# Fitting a nanobody to the surface of whacked

The surface this nanobody covers on whacked (wkd), a TBC1 domain family protein from Drosophila melanogaster, is built from helices and their connecting loops. Exposed leucines offer greasy footholds, while acidic and basic side chains lie close by.

Target sequence: MATAPRSLDTISLCSTVSSCPDRNGFYGGFQRTDKPKEPLSKAQIIAREKKWLYMIDNWSIYMSKNYKKIRDRCRKGIPKSVRPKAWFYLSGAYLLKKKNPNVYNELLEKPGNPTTIEEIKKDKHRQFPFHEMFLDEQKVGQIELFNVLKAYSIYNPKVGFCQAQAPIAAFLLMHLPAEDAFWVFVSVCDVYLQDYFIPGLEVIQNDAGILEGLLKKTCPPVYRHLQKHKVEPLLYMTDWFLCAMTRTLPWETLLRVWDCFLAEGIRVIFKVALVIIGASLSRHKVRKTCTGLCETLAVLRSPEEHIVEEEFIINNMMRLNLRVEDFQIEHTRQKARRAKQKAQQEAESSGSGNGHRRNMPTL

Starting nanobody: QVQLQESGGGLVQPGGSLRLSCAASGFTFSEYWMSWVRQAPGEGREWVSSISGSGGSTYYADSVKGRFTIARDNVKNTLYLLMDSLKSDDTAVYYCAKDSEYWLGDFDYWGQGTQVTVSS

Here is the predicted structure of the unmutated complex.
């Protein structure tokens, strides 16, 4: 179970933060949902299931001509009974499987890289969040998890295996048969989280910078607090992004976030992260107790329960005033920053003349 | 049970170099992210650098990129920080920290620290 937060207090902070008159999205964007969501009636559930099944039966038409309806229905939440099939279509795994009918089984027949196989075996043994399905080495869940991870490591040898992939694969296996889960996993790793898992894990550093820039726009007092205490985003966001929130969110919230994530892509992960960061640190009272690196990280790693509740996350994610252009601006800025840093590092290495490189091993 | 012991600090002139070491025991060293964190006089703790269990992934704070290199020797259970082009702003006590099993940011065990002083 993910960390349970304490109840409440974004509304309380907003009412006490008279020093933040500019609602330019910071405090007004993080409001507690005061009314519990009413359970859907049986008739409402059936109606939504029928709409989803019709949409799946006409998938190419909806994707090409009415994507907004797919997105809006994902934001409402996919009915439990149709969610596995909806995810299979949303991810594009349906097409991947159709184009590659024998590939999964062929990959399973291959031996794989021995070092990678040993890494997968060790990681399976260390998985705590998968208790229900993955308790026993001899149970189907553990066997299927190994098979999916092995098949992927052979399918994309540039990546091989990254420990962060195990919770994603396990999560998909809880919903889908092994081959279907494999193709959704391929899509997530290779398209949604493109290049995240290449050894060195350098790509996520760019997204950490994008998140920081978006935080400056959406939550300036929180951004300033993190800057003051030199809290680098990689310290709190790496697990959130590499594992696509599978180790971070409570079960029902995770399902709703993935309904949106598979429809709208990585921007959903960014938005969820901004809600968690902003809501956790928006109160001046909380920032006063976060006087250093470790205290601030502790708050971000253990968000209050109400912050990670389903309706809070989804509603506040949608209330963030962030457009595709905002992400593009930050992406461009971070790409330029990385290029400048790389050029400076190369100039410093050449200028020293001593033959040392920054990647020289110790000994 | 977990023990971390830093060494290699000292007094150095601006532009100089130092190598810090951290001897680790009481856990399976190669399975954990390791970090360097520093604390200047009168300041809060500042993350410096982290390295994955295998050594395949390294991260640096912006303030030290291009000047510092983190490394580990999983045979000797030793973490290193190679510091070049030192500045007065690098004056601090440097701590070796063991991170959680999966990812960085927990800093669950700390060494005693080693003093680095860069004279102006």
């Amino acid at each position: 179970m993910a960390t349970a937060p304490r109840s409440l207090d974004t509304i309380s902070l907003c009412s006490t933060v008279s020093s933040c008159p500019d609602r330019n999205g910071f405090y007004g964007g993080f409001q507690r949902t005061d009314k519990p969501k009413e359970p859907l009636s049986k008739a409402q559930i059936i109606a939504r299931e029928k709409k989803w099944l019709y949409m799946i039966d006409n998938w190419s038409i909806y994707m090409s001509k009415n994507y907004k309806k797919i997105r809006d229905r994902c934001r409402k939440g996919i009915p439990k009974s149709v969610r596995p099939k909806a995810w299979f279509y949303l991810s594009g795994a349906y097409l991947l499987k159709k184009k590659n009918p024998n590939v999964y089984n062929e990959l399973l027949e291959k031996p794989g890289n021995p070092t990678t196989i040993e890494e997968i075996k060790k990681d399976k043994h260390r998985q705590f969040p998968f208790h229900e399905m993955f308790l026993d080495e001899q149970k189907v869940g553990q066997i299927e998890l190994f098979n999916v991870l092995k098949a992927y490591s052979i399918y994309n040898p540039k990546v091989g295996f990254c420990q962060a992939q195990a919770p994603i694969a396990a999560f998909l296996l809880m919903h889908l048969p092994a081959e279907d889960a494999f193709w959704v996993f391929v899509s997530v790793c290779d398209v949604y989280l493109q290049d995240y898992f290449i050894p060195g894990l350098e790509v996520i550093q760019n997204d950490a910078g994008i998140l920081e820039g978006l935080l400056k726009k959406t939550c300036p007092p929180v951004y300033r607090h993190l800057q003051k205490h030199k809290v680098e985003p990689l310290l709190y966001m790496t697990d959130w992004f590499l594992c696509a929130m599978t180790r971070t969110l409570p079960w029902e919230t995770l399902l709703r976030v993935w309904d949106c994530f598979l429809a709208e892509g990585i921007r959903v992960i960014f938005k969820v992260a901004l809600v968690i960061i902003g809501a956790s640190l928006s109160r001046h009272k909380v920032r006063k107790t976060c006087t250093g690196l470790c205290e601030t990280l502790a708050v971000l790693r253990s968000p209050e329960e109400h912050i990670v509740e389903e309706e809070f996350i989804i509603n506040n994610m949608m209330r963030l005033n962030l457009r595709v252009e905002d992400f593009q601006i930050e992406h461009t800025r971070q790409k330029a920053r990385r290029a400048k840093q790389k050029a400076q590092q190369e100039a410093e290495s050449s200028g020293s003349g001593n033959g040392h490189r920054r990647n020289m091993p110790t000994l | 049970q977990v023990q971390l012991q830093e060494s290699g600090g000292g007094l150095v002139q601006p532009g100089g170099s130092l190598r810090l070491s951290c001897a680790a025991s009481g856990f399976t060293f190669s399975e954990y992210w390791m970090s360097w964190v520093r604390q200047a006089p009168g300041e809060g703790r500042e993350w410096v650098s982290s390295i994955s269990g295998s050594g395949g992934s390294t991260y640096y704070a912006d303030s030290v990129k291009g000047r510092f290199t983190i490394a580990r020797d999983n045979v000797k259970n030793t973490l290193y920080l190679l510091m070049d082009s030192l500045k007065s702003d690098d004056t601090a006590v440097y701590y070796c920290a063991k991170d959680s099993e999966y990812w960085l940011g927990d800093f669950d065990y700390w060494g005693q620290g080693t003093q680095v002083t860069v004279s102006s």

Every structure and binding effect here is inferred by computation, not observed in an experiment. Each candidate mutates the parent, meaning the best design so far. Residues belong to the nanobody unless marked as the target's, and numbering runs sequentially along each chain instead of following an antibody scheme.

## CDR2 and the tip of CDR3

Problem: After Y59W and W103F, how well does the nanobody bind?

Solution: Probably about as well as before, so the parent stays. W59 adds packing against target I204 and T238 but lacks the tyrosine's hydrogen bond to the target L201 backbone. F103 keeps the contact with target D239 and reaches neighbours including A164 and C243. Gains and losses may cancel.

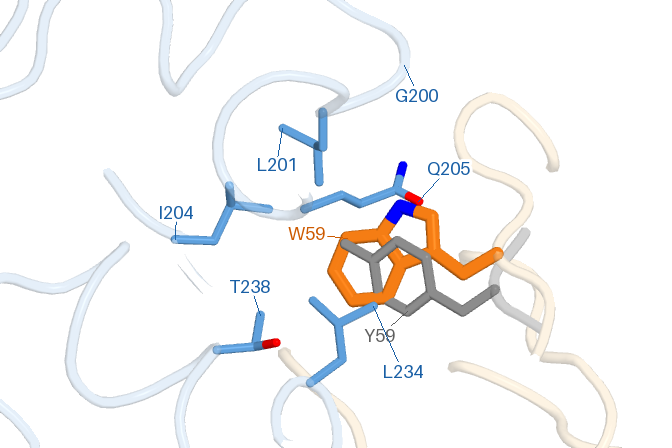
Y59W beside target L201, I204 and T238, with the old side chain gray, the new one orange and target residues blue. In every panel, a dashed line is a polar contact in that particular model; the text counts only contacts that most of the models share.

Problem: How would you characterise the outcome of S57D with W103F?

Solution: Impaired binding is predicted, and both are dropped. D57 loses serine's contact with target G200, and Y59 loses its hydrogen bond. F103 now lies against target D239 and R247. A carboxylate beside the greasy target L201 may be costly, though neither mutation is tested alone.

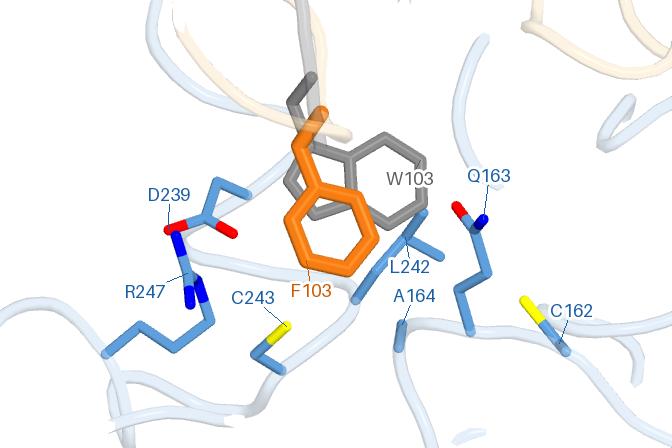
W103F near target D239, C243 and R247.

Problem: Might S52Y, W103F and L104F be expected to weaken binding?

Solution: No; this candidate is predicted to bind better and becomes the parent. Y52 reaches target Q163, where serine had no steady partner. F103 rests on target A164, D239 and C243, while F104 preserves leucine's contacts with target L234 and L235. The added packing plausibly helps, but the three mutations share the credit.

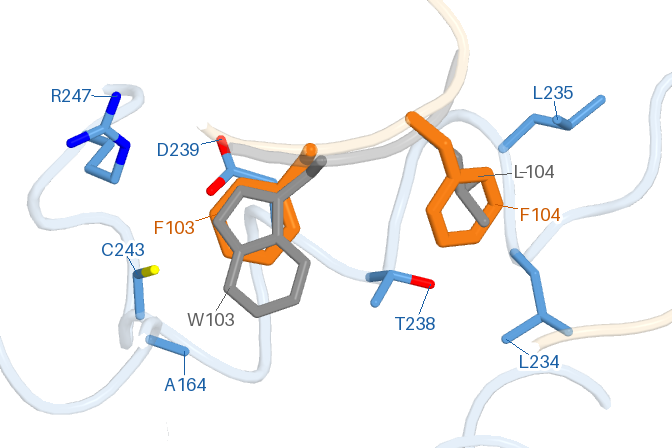
W103F and L104F among target A164, L234, L235, D239 and C243.

## Around CDR2 and the adjoining framework

Problem: What is the call on Y52R, D62K and F104L: keep, cut or indifferent?

Solution: Cut; predicted binding worsens slightly. Position 52 moves from target Q163 to L201, and L104 loses the backbone hydrogen bond to target R301. K62 removes an acid beside target E232 and forms a salt bridge with target E212, although target R337, formerly a partner, now faces a like charge.

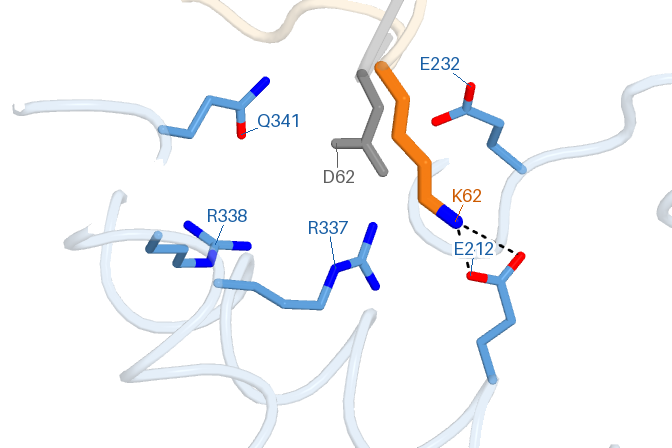
D62K near target E212, E232 and R337.

Problem: Should Y52R alone be avoided?

Solution: Probably; modelled binding seems to drop, so the parent stays. Tyrosine lies against target Q163, whereas arginine only grazes target F161, C162 and Q163. In this background, the flexible chain appears to be a poor substitute for a flat ring.

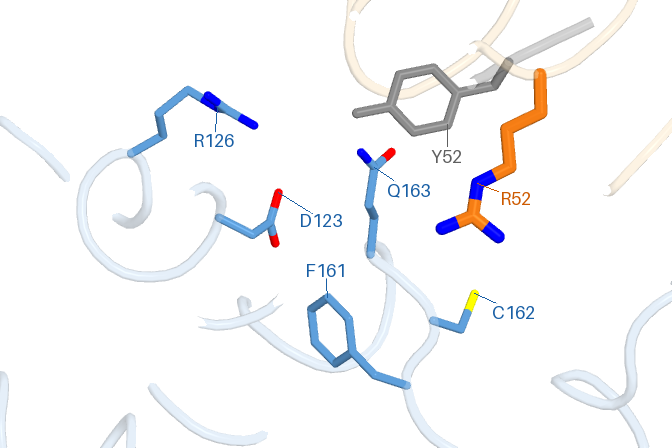
Y52R beside target F161, C162 and Q163.

Problem: In what direction, if any, would Y52R with F104L move binding?

Solution: Sharply downward, by prediction, and the pair is dropped. The parent's rings touch target Q163, L234 and L235, but this candidate cannot be placed reliably, leaving no new contacts to interpret. The same pair costs little when D62K accompanies it, which suggests that lysine provides real support.

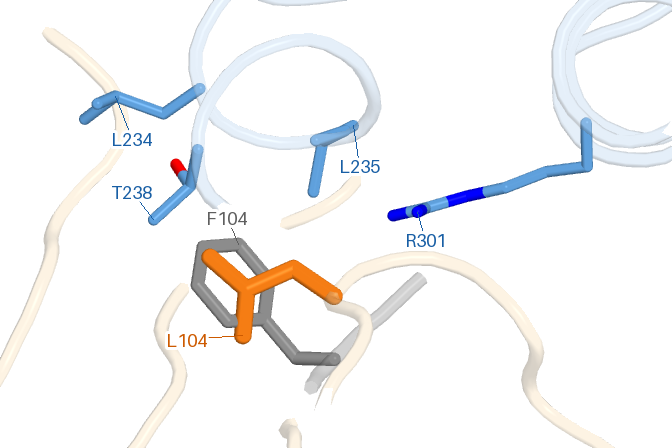
F104L near target L234, L235, T238 and R301.

Problem: After W33M, G55F, S57I and T58H, how well does the nanobody bind?

Solution: Far less well, according to the prediction, so none is kept. In the parent, W33 and S57 merely brush target Q163 and L201, respectively, and the other two have no steady partners. The new binding position is too uncertain for contacts to explain the loss. Replacing glycine might distort CDR2.

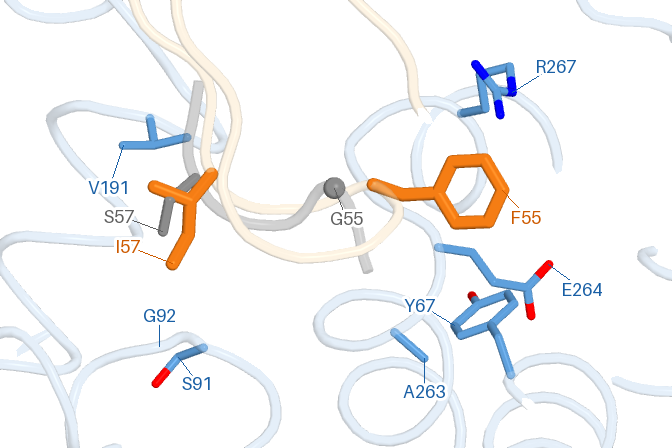
G55F and S57I, with the parent laid onto the candidate's pose, near target Y67, V191 and E264.

## CDR3 and the charged patch

Problem: How would you characterise the outcome of Y52R, D62K, F103R and F104L?

Solution: Improved binding is predicted, making this the parent. R52 touches target L201, K62 pairs with target E212, and L104 rests on target L234. R103 leaves target A164 and C243 to lie against D239 and R301.

Only F103R separates this candidate from the earlier, slightly worse triple, so it earns credit in this background. Arginine may suit the acidic target D239 enough to offset the nearby positive charge of target R301.

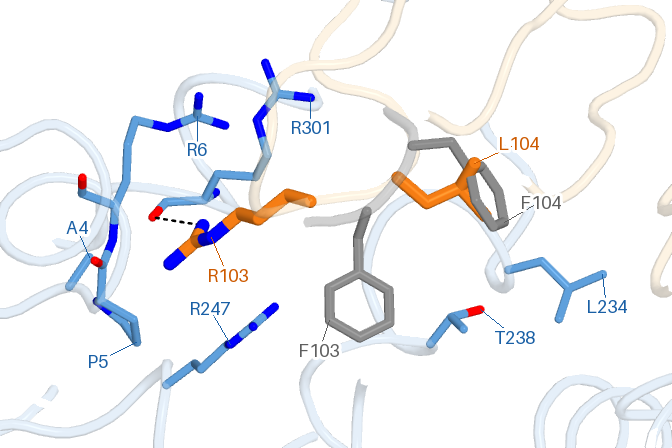
F103R and F104L near target L234, T238, R247 and R301.

Problem: Might the candidate with G53S, S54K and R103F bind more poorly?

Solution: Yes, much poorer binding is expected, and the parent stays. Position 53 still has no steady partner, and K54 scarcely reaches target E119. F103 touches target D239, C243 and R247 but leaves target R301, which also loses its salt bridge with the nanobody's D106. This fits a preference for R103, although the CDR2 mutations may contribute.

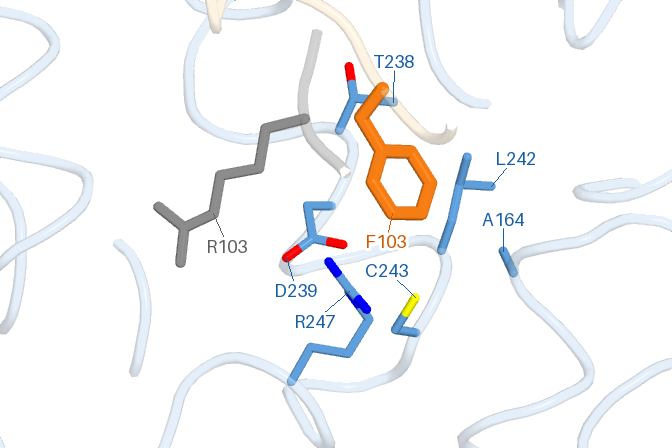
R103F, with the parent laid onto the candidate's pose, near target D239, C243 and R247.

Problem: Keep, cut or indifferent on E101Y, Y102F and R103Y?

Solution: Cut; computed binding worsens. Y101 trades a salt bridge with target R126 for hydrogen bonds to target D123 and Q163. F102 retains contact with target R126 and R247. Y103 still touches target D239 but offers no positive charge, one possible reason for the decline. The nanobody's S57 and G105 also lose hydrogen bonds.

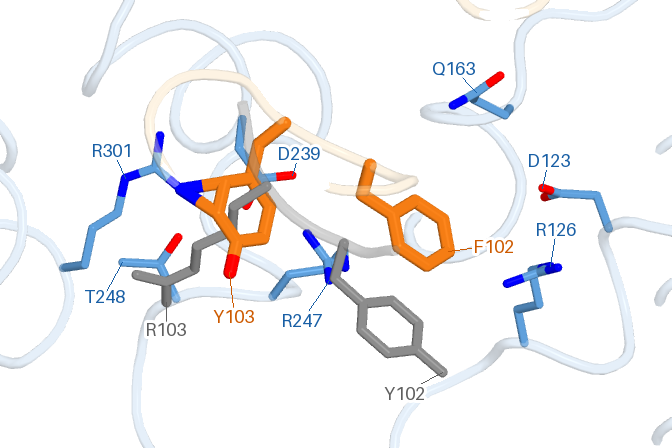
Y102F and R103Y among target R126, D239, R247 and R301.

Problem: Should S100E with E101Y be avoided?

Solution: Not necessarily; the pair is predicted to be neutral, though it is not carried forward. E100 gains a salt bridge with target R6, while Y101 swaps the bridge to target R126 for a hydrogen bond to target D123 and broader packing. Elsewhere, E31 loses its bridge to target K122. These exchanges seem to balance.

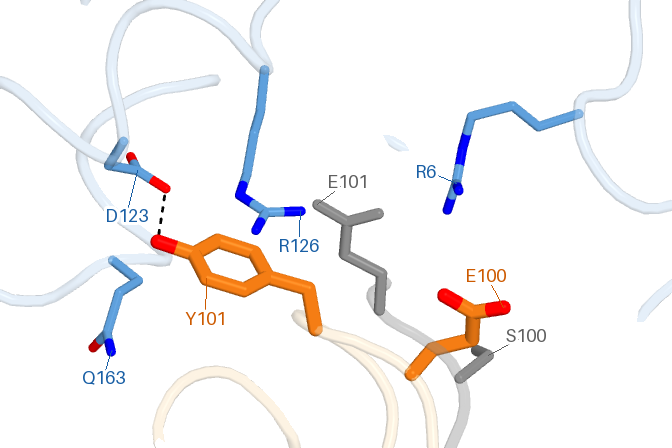
S100E and E101Y near target R6, D123, R126 and Q163.

## The CDR2 packing site and the flank of CDR3

Problem: Which way, if any, would Y59F and Y102M move binding?

Solution: Slightly upward in the prediction, and both join the parent. F59 gives up the hydrogen bond to target L201 but adds packing there and on target T238. M102 leaves target R126 for Q163 and P167 while keeping R247. Nonpolar packing may compensate for the missing hydroxyls.

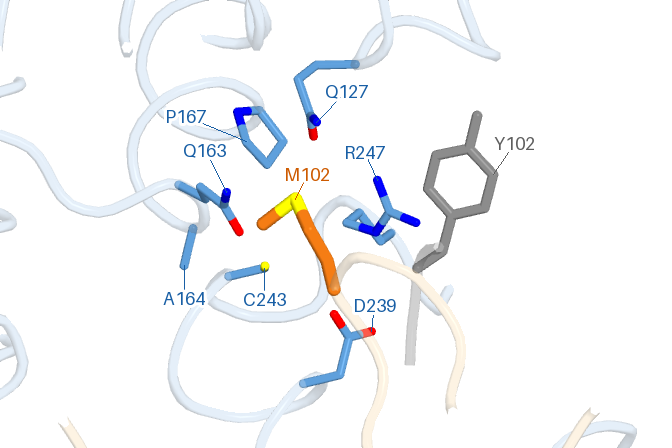
Y102M near target Q163, P167 and R247.

Problem: After F59W and M102Y, how well does the nanobody bind?

Solution: Less well than before, by prediction, so the parent stays. W59 touches the same target residues as phenylalanine, gaining no partners for its bulk. Y102 leaves target Q163 and P167 and forms hydrogen bonds with target R126 and Q127. The contacts alone do not explain the decline.

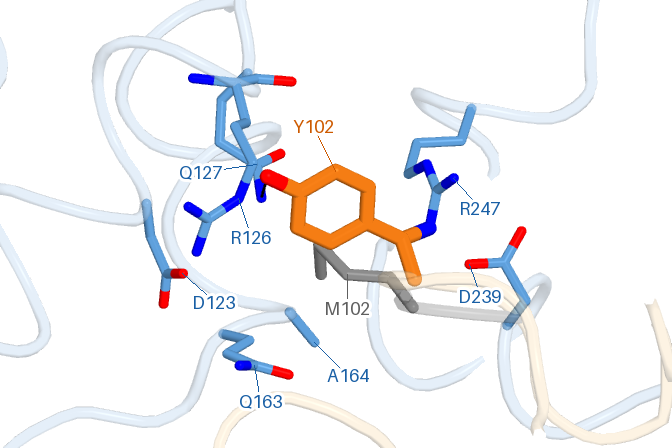
M102Y near target R126, Q127, Q163 and R247.

Problem: How would you characterise the outcome of F59Y, E101Y and M102W?

Solution: Predicted binding is essentially unchanged, and the parent stays. Y59 recovers its hydrogen bond to target L201 but packs less widely. Y101 again exchanges its salt bridge for hydrogen bonds, and W102 shifts from target Q163 and P167 toward R126. The trades appear roughly even.

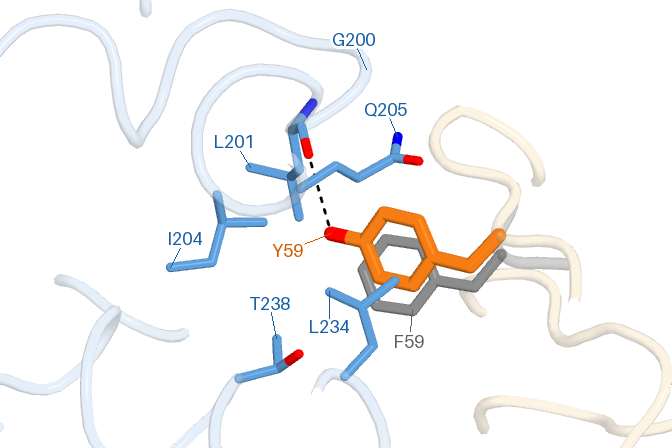
F59Y beside target L201, Q205 and L234.

Problem: Might K98R, E101Y and M102L be expected to weaken binding?

Solution: No; better binding is predicted, and all three are kept. Y101 gives up the salt bridge to target R126 but removes an acid beside target D123. It lies against target R126, Q163 and R247, forming a hydrogen bond with the last. L102 moves from target Q163 and P167 to D239 and C243, and R103 gains a salt bridge with target D239.

Position 98 has no steady contact before or after. CDR3 may simply sit better as a whole, and no single mutation can claim the gain.

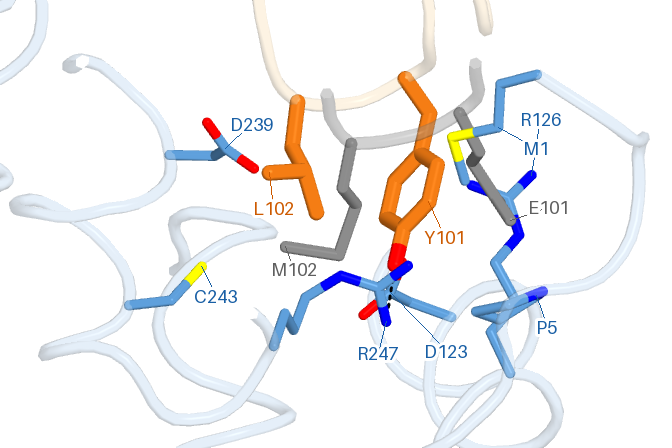
E101Y and M102L among target D123, R126, D239, C243 and R247.

## The whole interface

This last candidate is the best design, predicted to bind far better than the start and with a confidently modelled interface. Its net mutations are S52R, Y59F, D62K, K98R, E101Y, Y102L and W103R.

Final nanobody: QVQLQESGGGLVQPGGSLRLSCAASGFTFSEYWMSWVRQAPGEGREWVSSIRGSGGSTFYAKSVKGRFTIARDNVKNTLYLLMDSLKSDDTAVYYCARDSYLRLGDFDYWGQGTQVTVSS

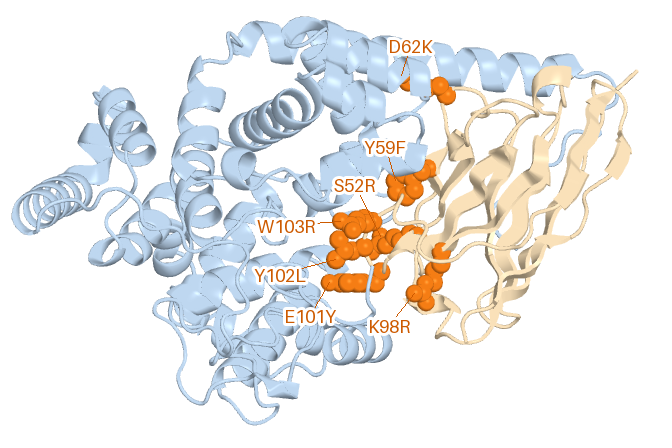
The final complex, with the target pale blue, the nanobody pale orange and side chains that differ from the start as orange spheres.

What does this target want? In CDR3, the predictions favor arginine at 103 facing target D239, flanked by hydrophobic side chains: leucine at 102 against target C243, and leucine at 104 against target L234 and L235. Tyrosine at 101 features in an improvement only alongside R98 and L102.

Elsewhere, they favor phenylalanine at 59 against target L201 and L234, and lysine at 62 near target E212 and E232. Several original contacts persist: E46 with target K230, W47 with target L235, F107 with target L293 and L297, and W110 with target C294.

The predictions discourage introducing R52 without K62 and R103, and they disfavor the combinations that replace R103, S57 or the CDR2 glycines. Tryptophan at 59 or 102 brings no predicted gain in the combinations tried, so matching charge and fit looks more promising than adding bulk.